# A nanobody against coenzyme PQQ synthesis protein D

The target, coenzyme PQQ synthesis protein D from Lachnospiraceae: MRIKNGFFMREVAGKYVVVPVGAQTNEFKGMIQMNQTGAFLWKALERNLTEDALTKMMLDQYEMTEEQAKNDVHTFVTRLLEAGILEA

The starting nanobody: EVKLVESGGGLVQPGGSLRLSCAASGFTFSLYRLAWYRQTPGKQRDLVADISSGGITNYGDSVKGRFTISRDNTKNTVYLQMNSLKPEDTAVYYCTANNSVNGRVELTIFSWGQGTQVTVSS

A model of the two together, with the target as the first chain:
């Protein structure tokens, strides 16, 4: 799974905002807002990774249970897939 | 993929009424927060009204008491009933959908429709 090409992230006032650029301006009518933890997962998904690999990255970076990390990652990935932002 | 199509805009005299509709597809509609925003040329999009998945409504101050947002989960449709329309209500009205995650990982994905023009003039 990886983020499709054509998205641009900016940090604004402690939040992360992503907008479509180039070809994605015609494909995605919307915008994305995330906190720092969401942006961590987003940046990781700029490379092709599995949910298991993302979960390990969360556990290495943050103090949390494996169940919390799995649920957070699954929800994040599922939402991006539904919105057409993530390619499998 | 989230798809939103607005309709029901048009030209109306001051004091008139319009009902906007937004047909939605590509997601589990009942789980999403729906909203209407409006934009006049040269200005930012302003929140008009929103409705939660549980039916809780919120309105912008300038439309409170005149506009009513509603949803029909069986038809995957959100509505905006606009009464007592004023010239300052003239704008392009946009339907939005989002399903925010609030917690350790915060994520909000806003999706927009194409908009429908509402013009209020004599």
């Amino acid at each position: 799974m990886r983020i499709k090409n054509g998205f641009f992230m900016r940090e604004v006032a402690g939040k992360y905002v992503v907008v479509p650029v180039g070809a994605q301006t015609n494909e995605f009518k919307g915008m994305i807002q995330m906190n720092q933890t969401g942006a961590f997962l987003w940046k990781a998904l700029e490379r092709n990774l599995t949910e298991d690999a993302l979960t390990k990255m969360m556990l290495d970076q943050y103090e949390m249970t494996e169940e919390q990390a799995k649920n957070d990652v699954h929800t994040f990935v599922t939402r991006l897939l539904e919105a057409g932002i993530l390619e499998a | 993929e989230v798809k939103l199509v607005e309709s029901g805009g048009g030209l109306v005299q001051p004091g008139g009424s319009l009902r906007l509709s937004c047909a939605a597809s590509g997601f589990t509609f009942s789980l999403y927060r729906l909203a209407w925003y409006r934009q006049t040329p040269g200005k930012q999009r302003d929140l008009v009204a929103d409705i939660s998945s549980g039916g809780i409504t919120n309105y912008g101050d300038s439309v409170k008491g005149r506009f009513t947002i509603s949803r029909d989960n069986t038809k995957n449709t959100v509505y905006l009933q606009m009464n007592s329309l004023k010239p300052e209500d003239t704008a392009v009205y946009y339907c939005t959908a989002n399903n925010s995650v609030n917690g350790r990982v915060e994520l909000t994905i806003f999706s927009w429709g194409q908009g429908t023009q509402v013009t209020v003039s004599s």

The binder's CDR3 loop pairs backbone to backbone with the target strand around Met31 and Gln33, and rests side chains against the helix bearing Phe76 and Arg79. CDR1 meets target Glu82 farther along that helix.

All structures and binding outcomes here are computed predictions, not measurements. Numbering is sequential along each chain, rather than by an antibody scheme. Each design modifies the incumbent, the best binder so far, and its substitutions are kept only if it takes over.

## CDR3 and its neighbours

S100W replaces binder Ser100, which only grazes target Arg79. Versus the incumbent, it is predicted to bind far worse. No reliable pose emerges, perhaps because the loop cannot accommodate so large a ring here.

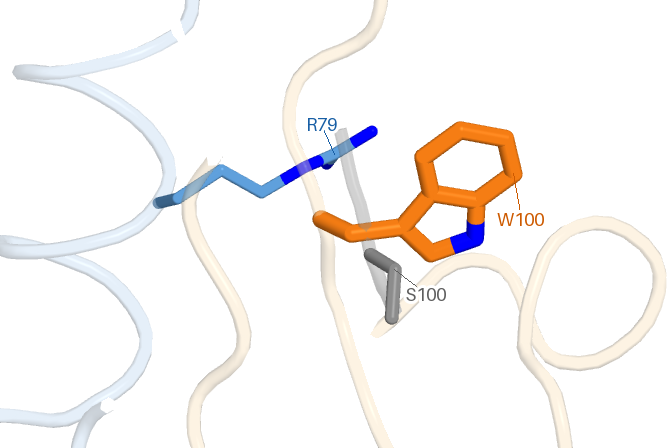
S100W beside target Arg79, with the old side chain gray, the new one orange and the target blue. Only one of the repeated predictions is pictured each time, with dashes for its possible hydrogen bonds; the text follows the consensus of the predictions, so the two can differ.

R104Q/E106Y/L107F changes three CDR3 residues: Arg104 forms a salt bridge with target Asp72, Glu106 hydrogen-bonds to target Asn35, and Leu107 lies against target Met34, Phe76 and Arg79. The combination is predicted to be highly detrimental to binding. The complex becomes uncertain, and no single substitution can be blamed.

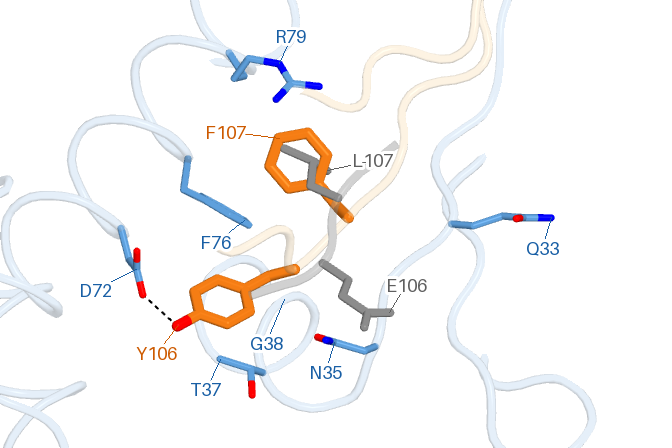
E106Y and L107F near target Asn35, Phe76 and Arg79.

Y32R/S111G alters CDR1 Tyr32, hydrogen-bonded to target Glu82, and CDR3 Ser111, which brushes target Lys29 and Gly30. This design falls far below the incumbent in predicted binding. It has no dependable placement; losing the ring or loosening the backbone with glycine could contribute.

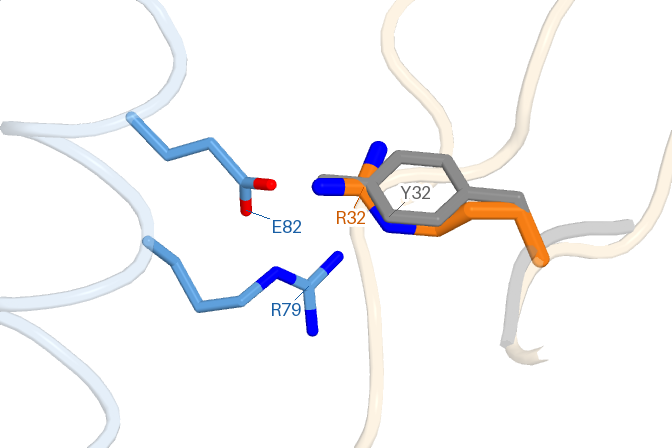
Y32R laid onto the earlier pose, near target Arg79 and Glu82.

V101K/R104T/I109Y replaces binder Val101, against target Thr75 and Arg79, the salt-bridging Arg104, and Ile109. The last occupies a largely hydrophobic pocket including target Phe28, Ile32, Leu80 and Ala83. Modelled binding is far weaker than the incumbent's, with no convincing pose. Crowding the pocket is one possible cause.

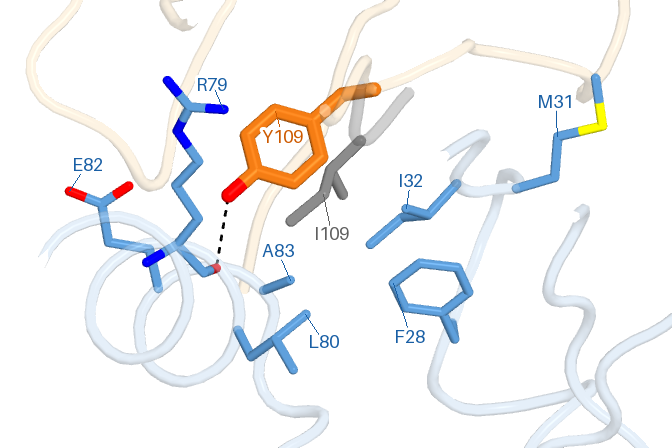
I109Y among target Phe28, Ile32, Leu80 and Ala83.

## The strand and the adjoining pocket

F110W enlarges CDR3 Phe110, which pairs with the backbone of target Met31 and rests on Met31 and Gln33. The substitution is predicted to benefit binding and is carried forward. Trp110 keeps those contacts, while binder Val2 gains a backbone bond to target Glu82 and binder Leu107 leaves target Met34. The broader ring may cover the strand better, though its unchanged partners leave this uncertain.

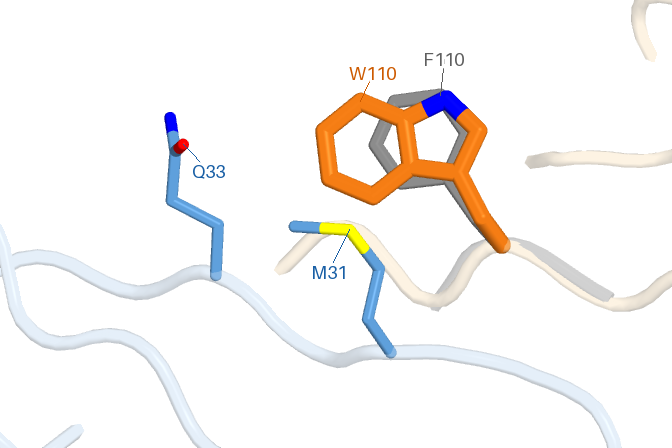
F110W against target Met31 and Gln33.

I109F puts a ring in place of binder Ile109, which spans the target pocket from Phe28 and Ile32 to Arg79, Leu80 and Ala83. This design is expected to underperform the incumbent. Phe109 retains only the first two partners, and the binder loses two hydrogen bonds to target Glu82. The pocket appears to prefer isoleucine's compact, branched shape.

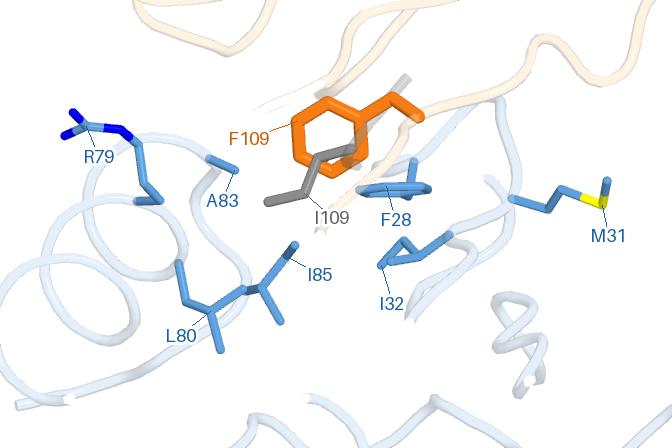
I109F among target Phe28, Ile32, Arg79 and Leu80.

G26Y/V101D/I109W changes that pocket residue along with CDR1 Gly26, which skims target Glu82, and binder Val101, on target Thr75 and Arg79. Versus the incumbent, predicted binding is worse. Tyr26 adds little and Asp101 has no lasting contact. Trp109 reaches target Ile32, Ala83 and Ile85 but loses Phe28, Arg79 and Leu80, so either CDR3 change could be responsible.

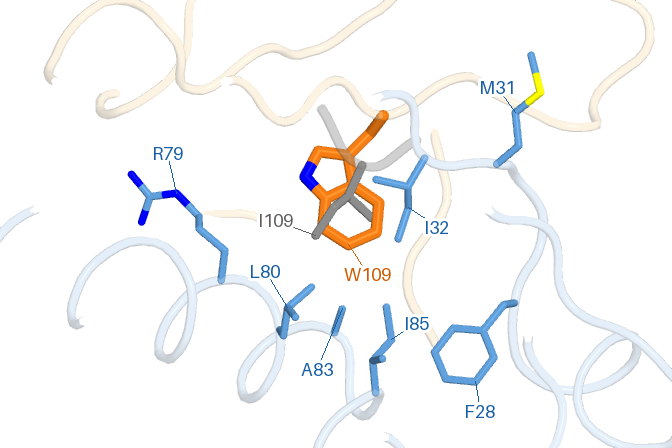
I109W near target Phe28, Ile32, Ala83 and Ile85.

## CDR3 between helix and strand

L31S/N99I replaces CDR1 Leu31, which has no stable target contact, and CDR3 Asn99, now only brushing target Arg79. The pair is predicted to help binding, and both join the incumbent. Ser31 remains unengaged, while Ile99 settles against Arg79, plausibly using the nonpolar stretch of arginine's side chain. Binder Arg104 also gains a bond to target Glu63, and binder Leu107 regains target Met34, although binder Tyr32 loses its Glu82 bond. Neither substitution is tested alone.

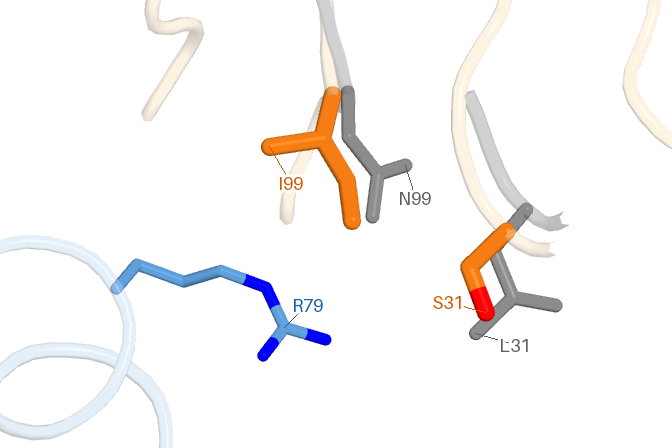
N99I and L31S with target Arg79.

I99Y/R104Y exchanges binder Ile99, on target Arg79, and binder Arg104, now touching target Asn35, Thr37, Glu63 and Met64. This design trails the incumbent in computed binding. Yet Tyr99 adds a hydrogen bond to Arg79, and Tyr104 keeps most of the old contacts, losing the Thr37 packing. The contacts do not readily explain the decline.

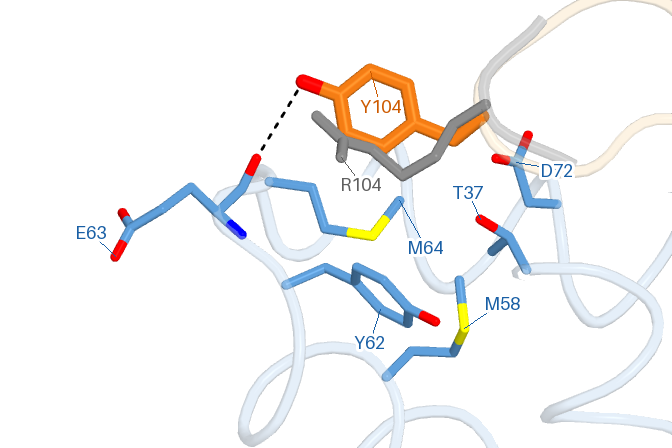
R104Y near target Thr37, Glu63 and Met64.

L107D/T108L/W110M alters binder Leu107, nestled against target Met34, Phe76 and Leu80, and binder Thr108 and Trp110, which pair with the target strand. Predicted binding is far worse than the incumbent's. No trustworthy pose remains. Placing a carboxylate on a hydrophobic patch is a likely cost, though the other changes may matter.

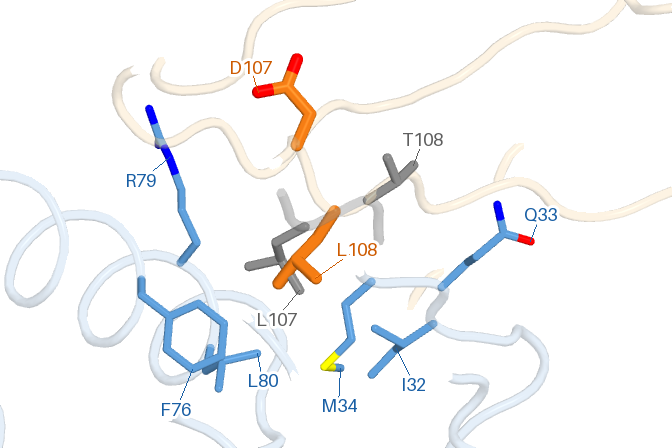
L107D and T108L near target Gln33, Met34, Phe76 and Leu80.

V105Y/E106Q/L107Y changes binder Leu107 and two neighbours: Val105 sits among target Thr37, Leu41, Asp72 and Phe76, and Glu106 now forms a salt bridge with target Lys15. The set is expected to harm binding severely. The binder cannot be placed with confidence, possibly because two tyrosines crowd sites suited to smaller side chains while a charge pair disappears.

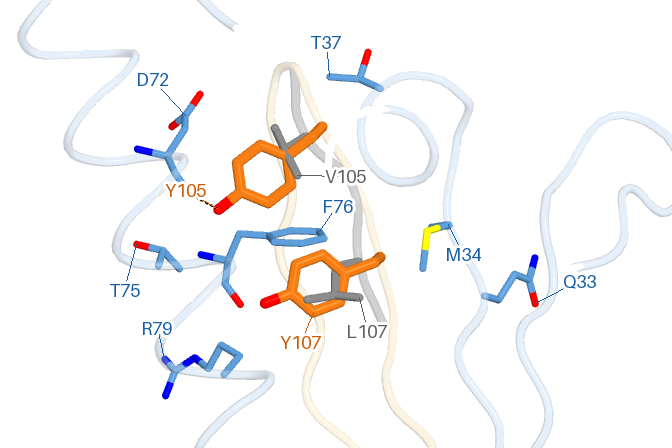
V105Y and L107Y near target Met34, Thr37, Asp72 and Phe76.

I99Y/R104K/W110F replaces binder Ile99, Arg104 and Trp110, which lean on target Arg79, Met64 and Met31 respectively. This design is predicted to underperform the incumbent. All three contacts survive and Tyr99 again hydrogen-bonds to Arg79, but binder Ile109 loses target Ile32. Reversing the helpful F110W probably accounts for some of the drop.

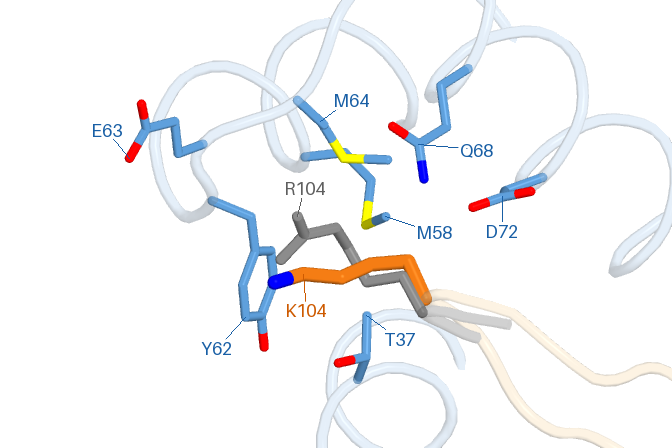
R104K near target Thr37, Tyr62 and Met64.

T108Y replaces binder Thr108, which holds target Gln33 backbone to backbone. Versus the incumbent, it is predicted to bind about equally well and is not kept. Tyr108 makes the same bond, suggesting that the main chain does the work here.

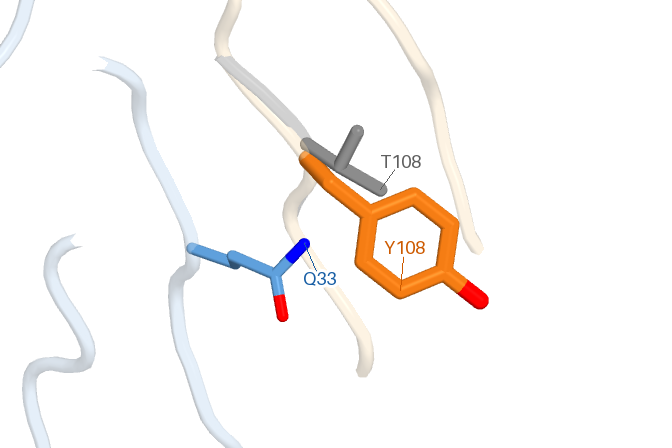
T108Y beside target Gln33.

V101L/R104P/W110E changes binder Val101, on target Thr75, along with Arg104 and Trp110, whose target partners include Met64 and Met31 respectively. The combination is predicted to be roughly neutral, so the incumbent stays. Leu101 reaches target Phe76 as well, while Pro104 and Glu110 keep only backbone bonds to target Asn35 and Met31. Gains at Leu101 and between CDR1 and target Glu82 may offset the losses.

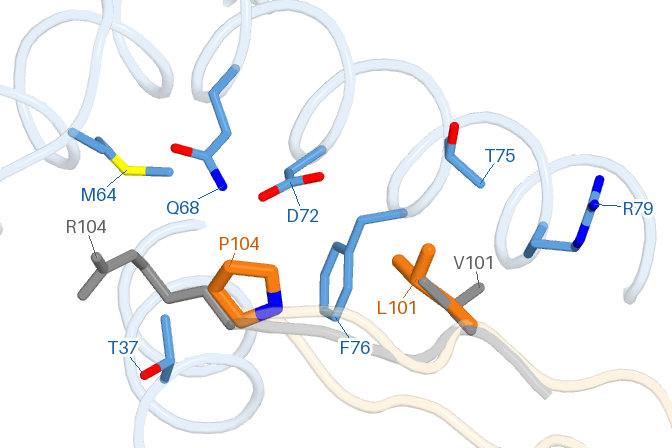
R104P and V101L near target Met64, Asp72, Thr75 and Phe76.

## CDR1 and CDR3 across the site

T28I replaces CDR1 Thr28, in glancing contact with target Glu82. This design roughly matches the incumbent in modelled binding and is set aside. Ile28 stays just as peripheral, which may explain the lack of effect.

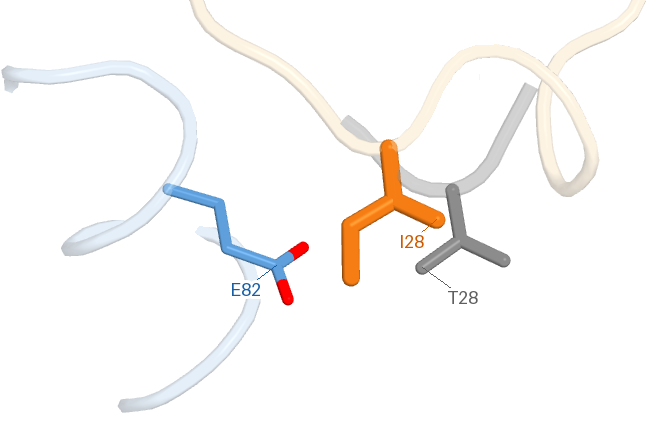
T28I beside target Glu82.

R33A/W110R alters CDR1 Arg33, which lacks a steady target partner, and binder Trp110, on target Met31. Versus the incumbent, it is predicted to bind worse. Ala33 stays unengaged, Arg110 keeps only the backbone bond, and binder Glu106 loses its salt bridge to target Lys15. Lost Met31 packing is an incomplete explanation, since the Glu110 design tolerates it.

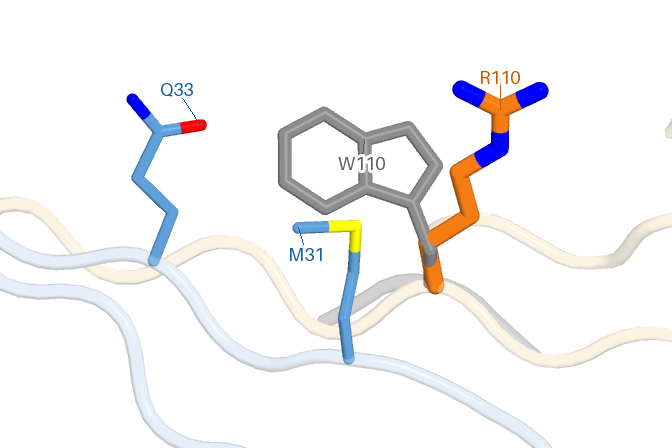
W110R beside target Met31 and Gln33.

T28I/Y32F/V101L changes binder Thr28 and Tyr32, both lightly touching target Glu82, and binder Val101, on target Thr75. Together they are predicted to benefit binding, and this becomes the incumbent. Ile28 now rests on Glu82 and bonds to its backbone, Phe32 meets target Ala83, and Leu101 spans target Thr75 and Phe76. The binder's N-terminus also engages target Glu27 and Phe28. Because T28I alone is neutral, the gain probably requires at least one of its companions.

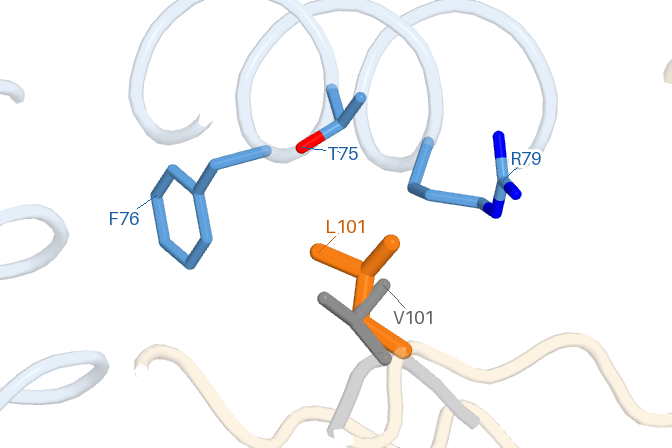
V101L near target Thr75, Phe76 and Arg79.

L101Y/R104Y/E106Y replaces binder Leu101, on target Thr75 and Phe76, and binder Arg104 and Glu106, now salt-bridged to target Asp72 and Lys15 respectively. This design falls far short of the incumbent in predicted binding. The tyrosines make new contacts, including hydrogen bonds to Asp72, but these apparently cannot repay the loss of both salt bridges and leucine's contact with Phe76.

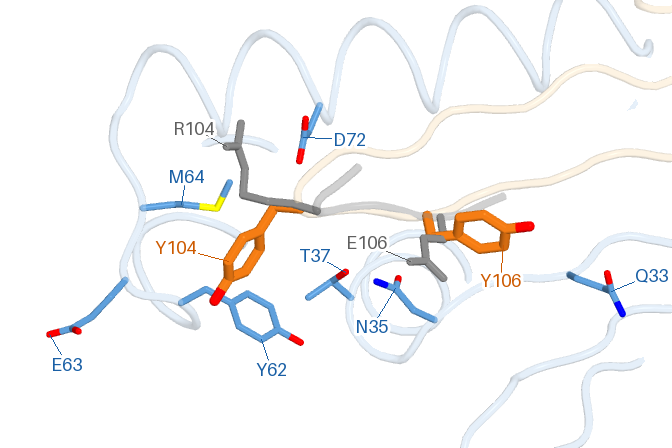
R104Y and E106Y near target Asn35, Thr37, Met64 and Asp72.

## The whole interface

The best design carries T28I/L31S/Y32F/N99I/V101L/F110W. Its interface is modelled with confidence, and it is predicted to bind far better than the start.

Its sequence: EVKLVESGGGLVQPGGSLRLSCAASGFIFSSFRLAWYRQTPGKQRDLVADISSGGITNYGDSVKGRFTISRDNTKNTVYLQMNSLKPEDTAVYYCTANISLNGRVELTIWSWGQGTQVTVSS

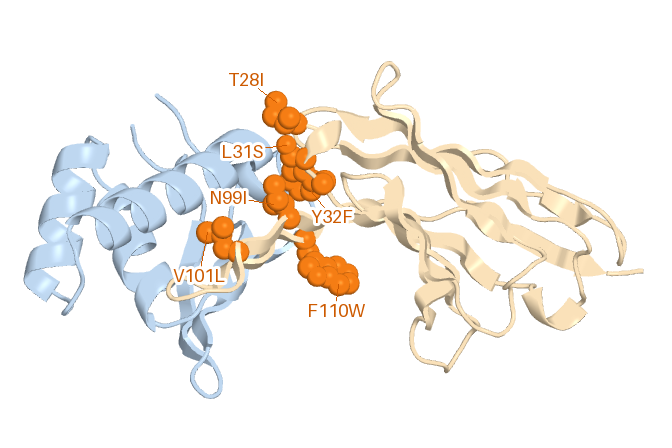
The final complex, with the target pale blue, the binder pale orange and side chains that differ from the start as orange spheres.

The predictions favor a CDR3 whose backbone pairs with the target strand through binder positions 106, 108 and 110, continued by framework Trp112. Position 108 accepts threonine or tyrosine, and position 110 prefers tryptophan to phenylalanine. Binder Val105, Leu107 and Ile109 supply compact hydrophobic side chains between strand and helices, and Glu106 offers a charge partner for target Lys15. Binder Arg104 can pair with target Asp72, although one design tolerates proline there. Along the target helix, the favored combinations place nonpolar residues at binder positions 28, 32, 99 and 101.

The predictions argue against tryptophan at binder position 100 and aromatic rings at 109. Rings at 105 or 107, charges at 101 or 107, and replacement of Glu106 also look best avoided, though that evidence comes only from designs with several substitutions.